Nanobody designs against Immunity protein 26

The target was Immunity protein 26 of a polymorphic toxin system from Paenibacillaceae, possibly a single domain of it.

Target sequence: MVRRKKAGTTKLGVNTKGKRKLVHCERSYFWYVKEDDEDYGRIKLFIVSDDKKFIVSYEVGQSKQVRIPFIVVMGLEFGGLKNGGRSSWVRVQTPLWDDEVITPGLVKTIIEWSLMGKESLVFVDWNGNVIC

Starting nanobody, numbered sequentially along the chain: QVQLQESGGGSVQAGGSLKLSCAASGRVGSIYAMGWFRQAPGQDREFVATIYIGGITDYADSVKGRFTISRDNAKNTGYLQMNSLKPEDTAVYYCAALLFGPRDPDLASEYWGQGTQVTVSS

Here is the predicted structure of the unmutated complex.
């Protein structure tokens, strides 16, 4: 059930209903911003590759929070995961991204960082606290 | 549009077994993954197990060898068989699913159940 949503945040870059396509390195990705009704207006960016191997979810607005931002890895493909890119619903810390507006440029940046070979990842729990 | 309903929780003595079920209902498109998470009082929710389309599974180290995740795609239902239960397995168990919609199969949506209590007494 959607109650306290949106209207006042209709500025460009935040679209809670539209799917958009992005082509990067000859792969197609769909991205969209979705309001989480059960979190009372939390906004999540989903990025899904056409073959469904790459799937991530990122809570929008983390650039303004005091904790280090993180992304949720839902698909089987993610650079730097030691178990062949698979651990279920893992949360990993990300660079600080300017996420006040979700643009194709930001989405490309997220895809590039997510896919690059990373030396190590910092895993976090549901609240963003580092876990061992 | 989609609801996940857990069942099969309850109380059991250490060493016992329980089988949890998670049934998805509503406009269920394609279930890409189903997972189980748990939360004990005063603790954060933790991963237990996930099963992906195609049968790939993953388990938390603390449950490997004791828990088995499975799914029945025809019934849109996932299962968690929990054997050799220990008091530290006591928690509310939540089902989660990542689905692709029937109208637009490129759109992923995440759904969560309301949880079922599992209590393992010494």
């Amino acid at each position: 059930m959607v109650r306290r949503k949106k209207a006042g945040t209709t500025k460009l870059g935040v679209n809670t209903k539209g799917k958009r396509k992005l082509v990067h390195c000859e792969r197609s990705y769909f991205w969209y911003v979705k309001e989480d009704d059960e979190d009372y207006g939390r906004i999540k960016l989903f990025i899904v590759s056409d073959d469904k191997k790459f799937i991530v979810s990122y809570e929008v607005g983390q650039s303004k929070q005091v904790r280090i931002p993180f992304i949720v890895v839902m698909g089987l493909e993610f650079g730097g995961l030691k178990n062949g890119g698979r651990s279920s619903w893992v949360r990993v810390q990300t660079p600080l991204w300017d996420d006040e507006v979700i643009t194709p440029g930001l989405v490309k940046t997220i895809i590039e960082w997510s896919l690059m070979g990373k030396e190590s990842l910092v895993f976090v729990d549901w609240n963003g606290n580092v876990i061992c | 549009q989609v609801q996940l309903q857990e069942s099969g929780g309850g109380s059991v003595q250490a060493g016992g077994s329980l089988k949890l079920s998670c049934a998805a209902s509503g406009r269920v498109g394609s279930i890409y993954a189903m997972g189980w998470f748990r939360q004990a009082p005063g603790q954060d929710r933790e991963f237990v197990a996930t099963i992906y389309i195609g049968g790939i599974t993953d388990y938390a180290d603390s449950v490997k060898g004791r828990f088995t995740i499975s799914r029945d795609n025809a019934k849109n239902t996932g299962y968690l068989q929990m054997n050799s239960l220990k008091p530290e397995d006591t928690a509310v168990y939540y089902c989660a699913a990542l689905l692709f919609g029937p109208r637009d199969p490129d759109l992923a949506s995440e759904y969560w159940g309301q949880g079922t209590q599992v209590t393992v007494s010494s």

All structures and binding outcomes here were computed, not measured.

The first design, p.Leu98Gly/p.Ser109Gly, was far less likely to bind than the starting sequence, by the model. In CDR3, Leu98 had rested against target Ile55, Met74 and Trp89, and Ser109 had hydrogen-bonded to target Lys34. The variant could not be placed reliably, perhaps because the glycines removed those side chains and loosened the loop.

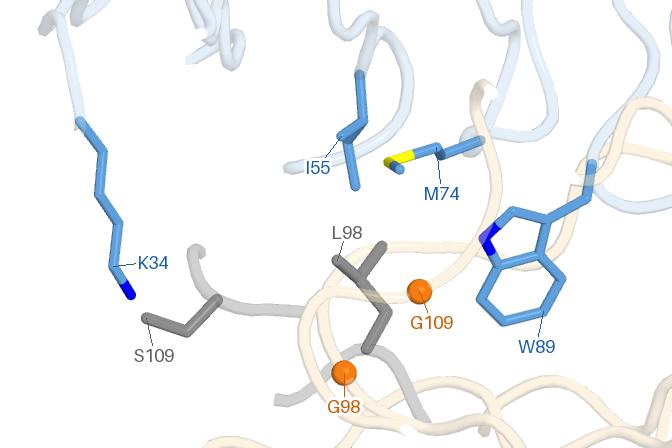
The p.Leu98Gly/p.Ser109Gly variant laid onto the earlier pose, with old side chains gray, new ones orange and target Lys34, Ile55, Met74 and Trp89 blue. Here and below, any dashes link polar atoms that lie close in one sampled model; the text follows the consensus of the predictions, so the two can differ.

The CDR3 edit p.Ala96Trp was predicted to destabilize the complex severely. Alanine had only grazed target Trp89. The new indole packed against it, but binder Ala33 and Leu98 lost their contacts with that ring, suggesting that the added bulk displaced its neighbours.

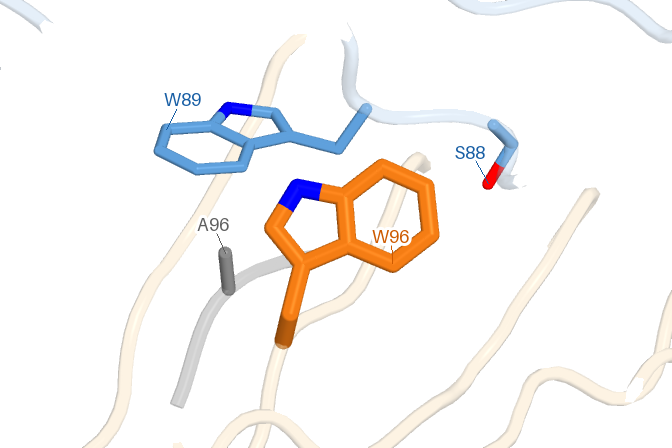
The p.Ala96Trp edit beside target Ser88 and Trp89.

With p.Tyr52Phe/p.Glu110Pro, the modelled interaction got much weaker. Binder Tyr52 in CDR2 had touched target Leu76, while Glu110 in CDR3 had formed a salt bridge with target Lys44, hydrogen-bonded to Trp89 and lain against Met74. No dependable pose emerged. Proline's lack of charge and rigid backbone were plausible causes, though neither edit was tested alone.

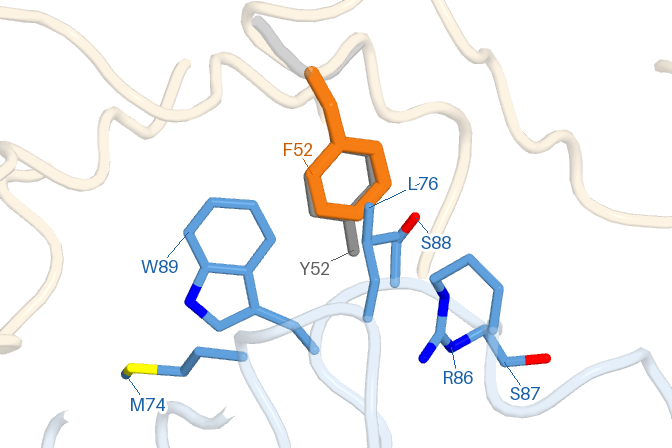
The p.Tyr52Phe edit laid onto the earlier pose, near target Leu76, Ser87, Ser88 and Trp89.

The design p.Gly35Arg was far inferior by the score. This CDR1 glycine had sat just within reach of target Trp89, and the arginine variant had no convincing binding mode. There was probably no room for a long, charged side chain.

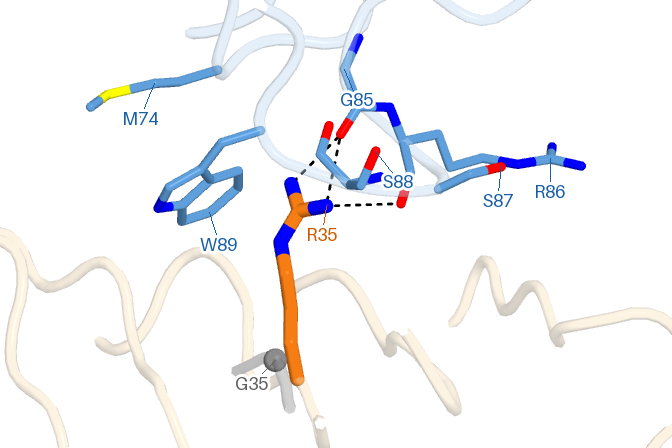
The p.Gly35Arg edit near target Met74, Ser88 and Trp89.

Next, p.Thr50Lys/p.Asp106Gln made binding much less likely, by the model. In CDR2, lysine still hydrogen-bonded to target Ser88 but lost threonine's packing against Ser88 and Trp89. In CDR3, Gln106 touched target Lys19 and Phe30 without aspartate's salt bridge to Lys19. Removing a like charge near target Asp50 apparently did not compensate.

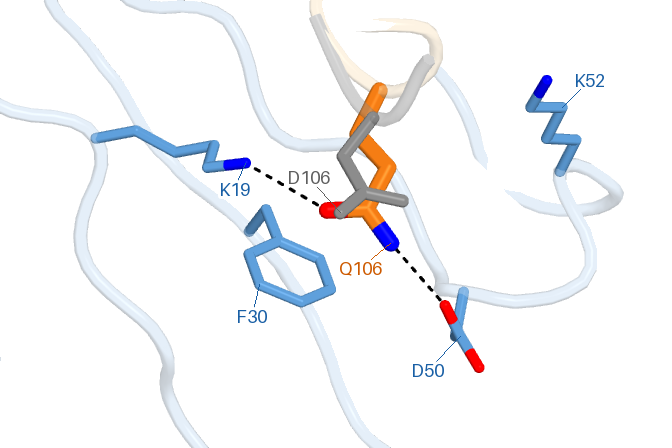
The p.Asp106Gln edit among target Lys19, Phe30, Asp50 and Lys52.

The pair p.Ala33Gln/p.Asp104Asn was predicted to destabilize the complex greatly. Gln33 in CDR1 kept alanine's contact with target Trp89 and added hydrogen bonds to it and Ser88, but the nanobody shifted and its Glu110 lost a hydrogen bond to Trp89. In CDR3, neutral Asn104 gave up the salt bridge to target Lys19. Either crowding or the lost charge could have been responsible.

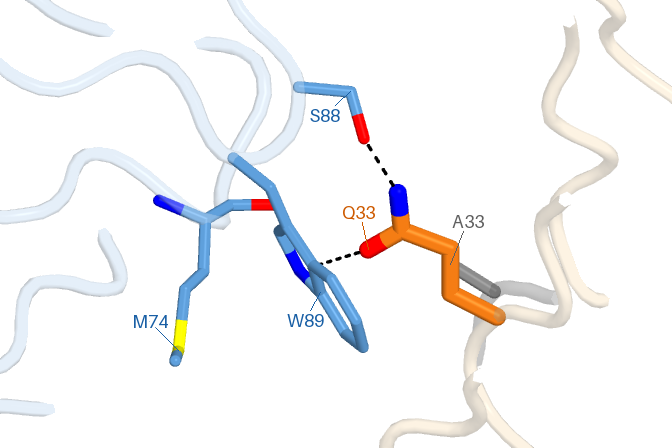
The p.Ala33Gln edit beside target Met74, Ser88 and Trp89.

With p.Leu107Ile/p.Ala108Val in CDR3, the modelled interaction got stronger, and this design became the parent sequence. Ile107 stayed against target Tyr32 but left Lys19. Val108 kept the backbone hydrogen bond to that tyrosine and newly reached target Phe46. This hydrophobic contact may have outweighed losses elsewhere, including binder Ser109's bond to target Lys34, although the edits were not separated.

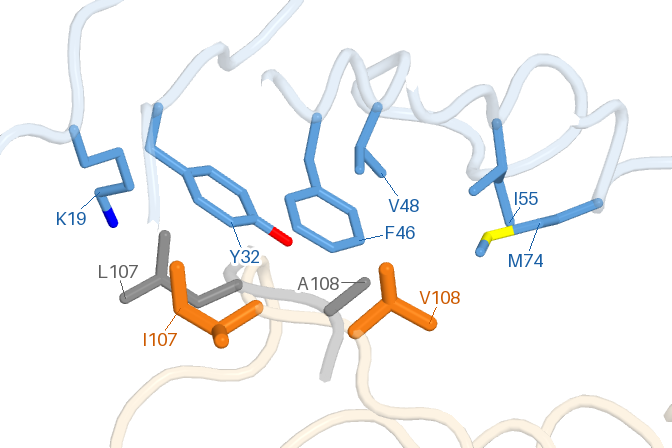
The p.Leu107Ile/p.Ala108Val edits with target Lys19, Tyr32, Phe46 and Val48.

The design p.Tyr52Thr/p.Asp106Asn was inferior to the new parent sequence by the score. Binder Tyr52 had touched target Leu76 and hydrogen-bonded to Ser87 and Ser88, whereas threonine scarcely reached the surface. Asn106 stayed on target Phe30 but lost salt bridges to Lys19 and Lys52, again suggesting a role for negative charge there.

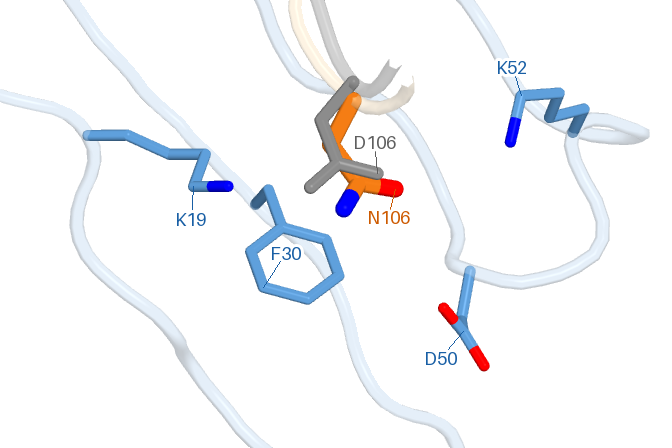
The p.Asp106Asn edit among target Lys19, Phe30, Asp50 and Lys52.

The CDR1 edit p.Tyr32Asp left the nanobody far less likely to bind, by the model. Its tyrosine had hydrogen-bonded to the backbone of target Lys52 and covered Ile55 and Gly75. The variant's placement was uncertain, but a short, charged side chain probably suited this nonpolar patch poorly.

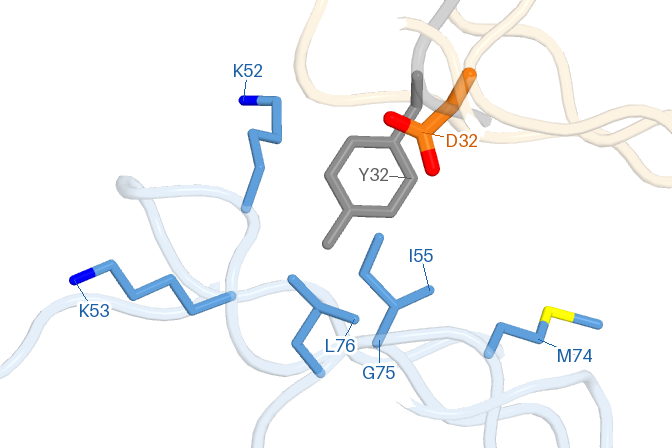
The p.Tyr32Asp edit near target Lys52, Ile55 and Gly75.

The modelled interaction got weaker with p.Asp58Asn/p.Asp104Lys. In CDR2, Asn58 hydrogen-bonded to target Ser87 and Ser88 but lost aspartate's contact with Arg86. Lys104 made no lasting contact in place of the salt bridge to target Lys19. Both edits removed an acid beside a basic target residue, a likely cost.

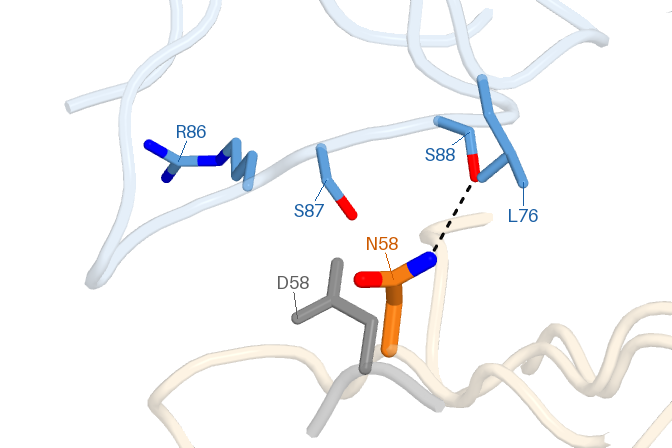
The p.Asp58Asn edit beside target Arg86, Ser87 and Ser88.

The edit p.Thr50Ala left predicted binding essentially unchanged and was not kept. Alanine still touched target Trp89 but lost threonine's hydrogen bond to Ser88, while binder Ala33 regained contact with Trp89. The hydroxyl therefore seemed dispensable.

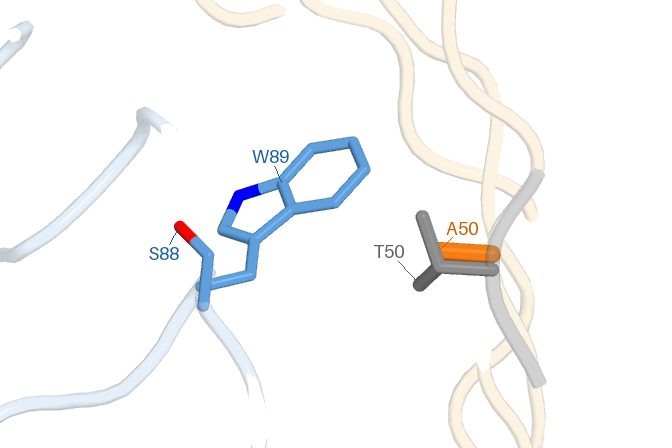
The p.Thr50Ala edit beside target Ser88 and Trp89.

The design p.Gly35Ala/p.Leu98Trp was level with the parent sequence by the score and was not carried forward. Ala35 packed against target Trp89, which glycine had hardly reached, and Trp98 covered Met74 and Trp89 as leucine had. CDR3 gained backbone hydrogen bonds to target Tyr32 and Lys34 but lost one to Lys52. The extra bulk appeared tolerated without net benefit.

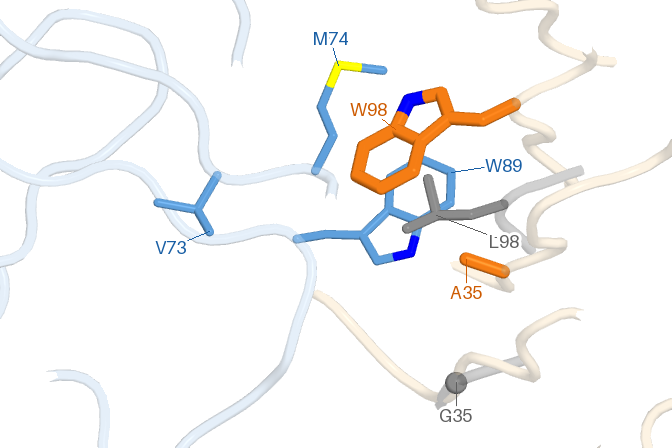
The p.Gly35Ala/p.Leu98Trp edits with target Val73, Met74 and Trp89.

The pair p.Tyr32Val/p.Thr57Val was predicted to destabilize the complex. Binder Val32 only brushed target Lys52 and Ile55, losing tyrosine's hydrogen bond and packing. Position 57 in CDR2 made no stable contact before or after, so the missing aromatic ring was the likelier cause.

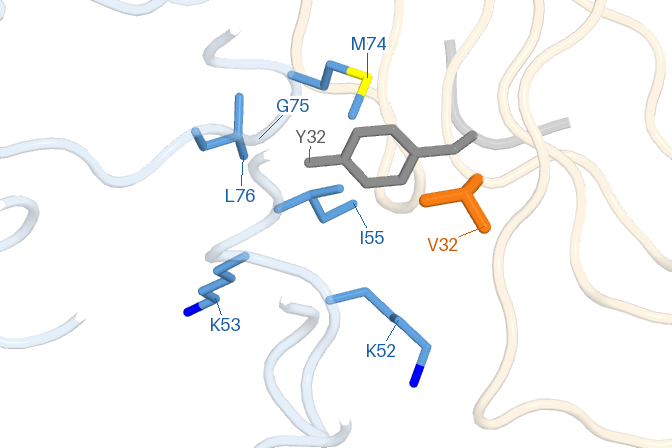
The p.Tyr32Val edit near target Lys52, Ile55 and Gly75.

The design p.Thr50Ala/p.Tyr52Asn was more likely to bind, by the model, and became the parent sequence. Ala50 touched target Trp89. Asn52 gave up tyrosine's contacts with target Leu76 and Ser88 but made a backbone hydrogen bond to Ser87, as did binder Ile56. Since p.Thr50Ala alone had been neutral, asparagine, alone or with alanine, probably helped CDR2 settle against this target loop.

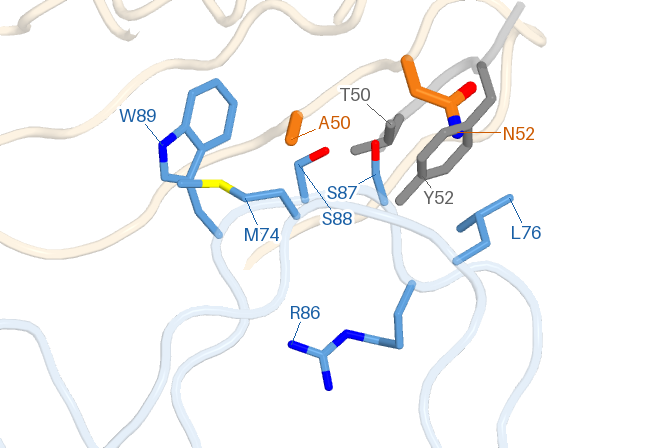
The p.Thr50Ala/p.Tyr52Asn edits with target Leu76, Ser87, Ser88 and Trp89.

The CDR3 edit p.Leu99Ile was superior by the score and was carried forward. Neither side chain made a persistent contact with the target, though binder Tyr32 regained its packing against target Gly75. The contacts did not really explain the gain, which may have come from loop shape.

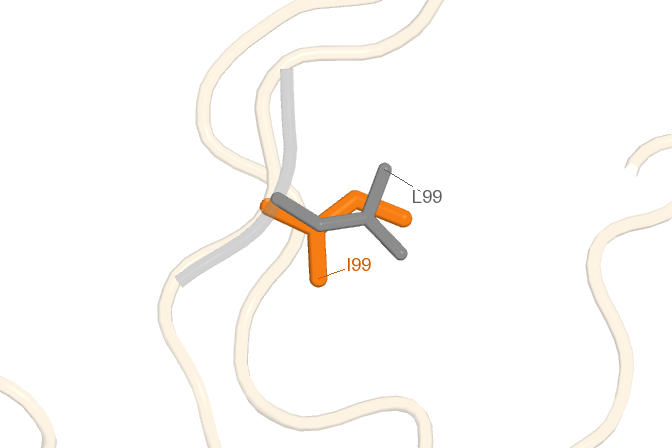
The p.Leu99Ile edit, with no target residue close enough to draw.

With p.Glu110Trp, the modelled interaction got far weaker. Despite lying near target Asp36, glutamate had formed a salt bridge with Lys44 and a hydrogen bond with Trp89. Tryptophan traded these for packing against target Phe46, Met74 and Trp89, and binder Ile56 and Leu98 lost contacts. Hydrophobic bulk seemed a poor substitute for the charge pair.

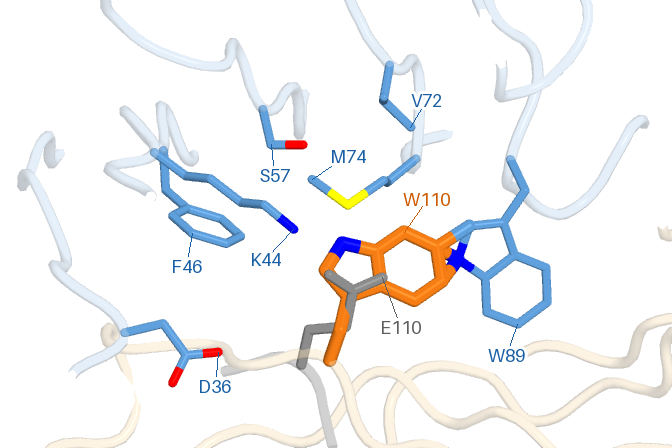
The p.Glu110Trp edit among target Asp36, Lys44, Phe46, Met74 and Trp89.

The design p.Met34Trp/p.Phe100Met was less likely to bind, by the model. Position 34 in CDR1 barely reached target Trp89 with either side chain. In CDR3, Met100 kept contact with target Lys52 but lost phenylalanine's hold on Val48 and Ile55. That loss was a plausible cause, though tryptophan could also have disturbed the nanobody's fold.

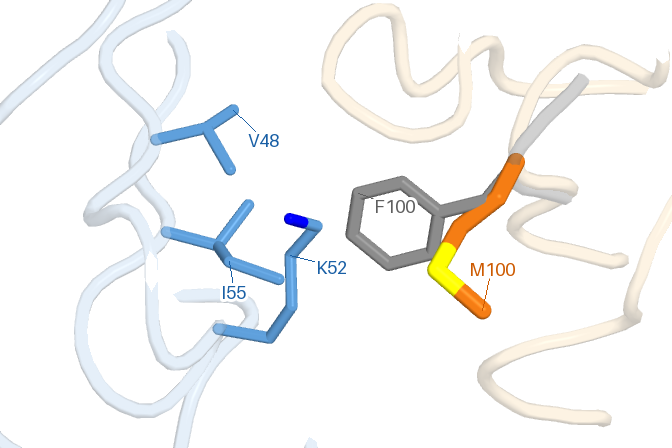
The p.Phe100Met edit beside target Val48, Lys52 and Ile55.

The best design overall carried p.Thr50Ala/p.Tyr52Asn/p.Leu99Ile/p.Leu107Ile/p.Ala108Val. It was far more likely to bind than the starting sequence, by the model, and its interface was predicted with confidence.

Final sequence: QVQLQESGGGSVQAGGSLKLSCAASGRVGSIYAMGWFRQAPGQDREFVAAINIGGITDYADSVKGRFTISRDNAKNTGYLQMNSLKPEDTAVYYCAALIFGPRDPDIVSEYWGQGTQVTVSS

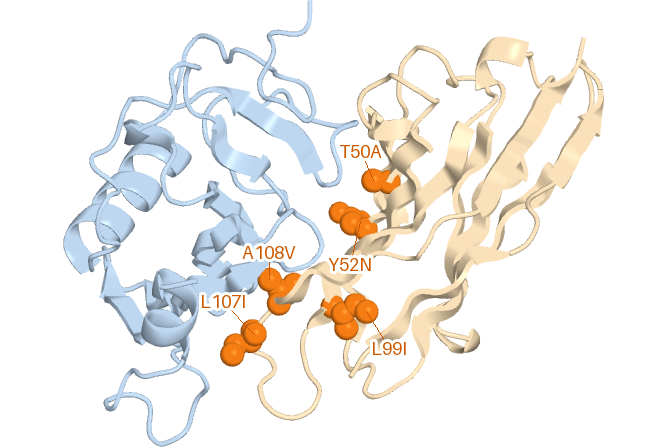
The final complex, with the target pale blue, the binder pale orange and side chains that differ from the start as orange spheres.

The predictions favored a close, mostly nonpolar fit around target Trp89, supplied by binder Ala33, Phe37, Ala50, Ala96 and Leu98. They also favored aromatic rings at binder positions 32 and 100 over target Ile55, and branched hydrophobic residues at 107 and 108 against target Tyr32 and Phe46. Binder Asn52 and Ile56 suited the loop at target Ser87, and isoleucine was preferred to leucine at 99. Framework Phe37, Arg45 and Trp112 covered target Trp126 but were never varied.

The favored charges were acidic, with binder Asp104 and Asp106 facing target Lys19, Glu110 facing Lys44 and Asp58 facing Arg86, although the aspartates were only ever changed alongside other edits. The predictions argued against removing these acids, shrinking the aromatic side chains, or placing long or bulky residues at binder positions 35 and 96, and possibly 33 and 50, where they would crowd target Trp89.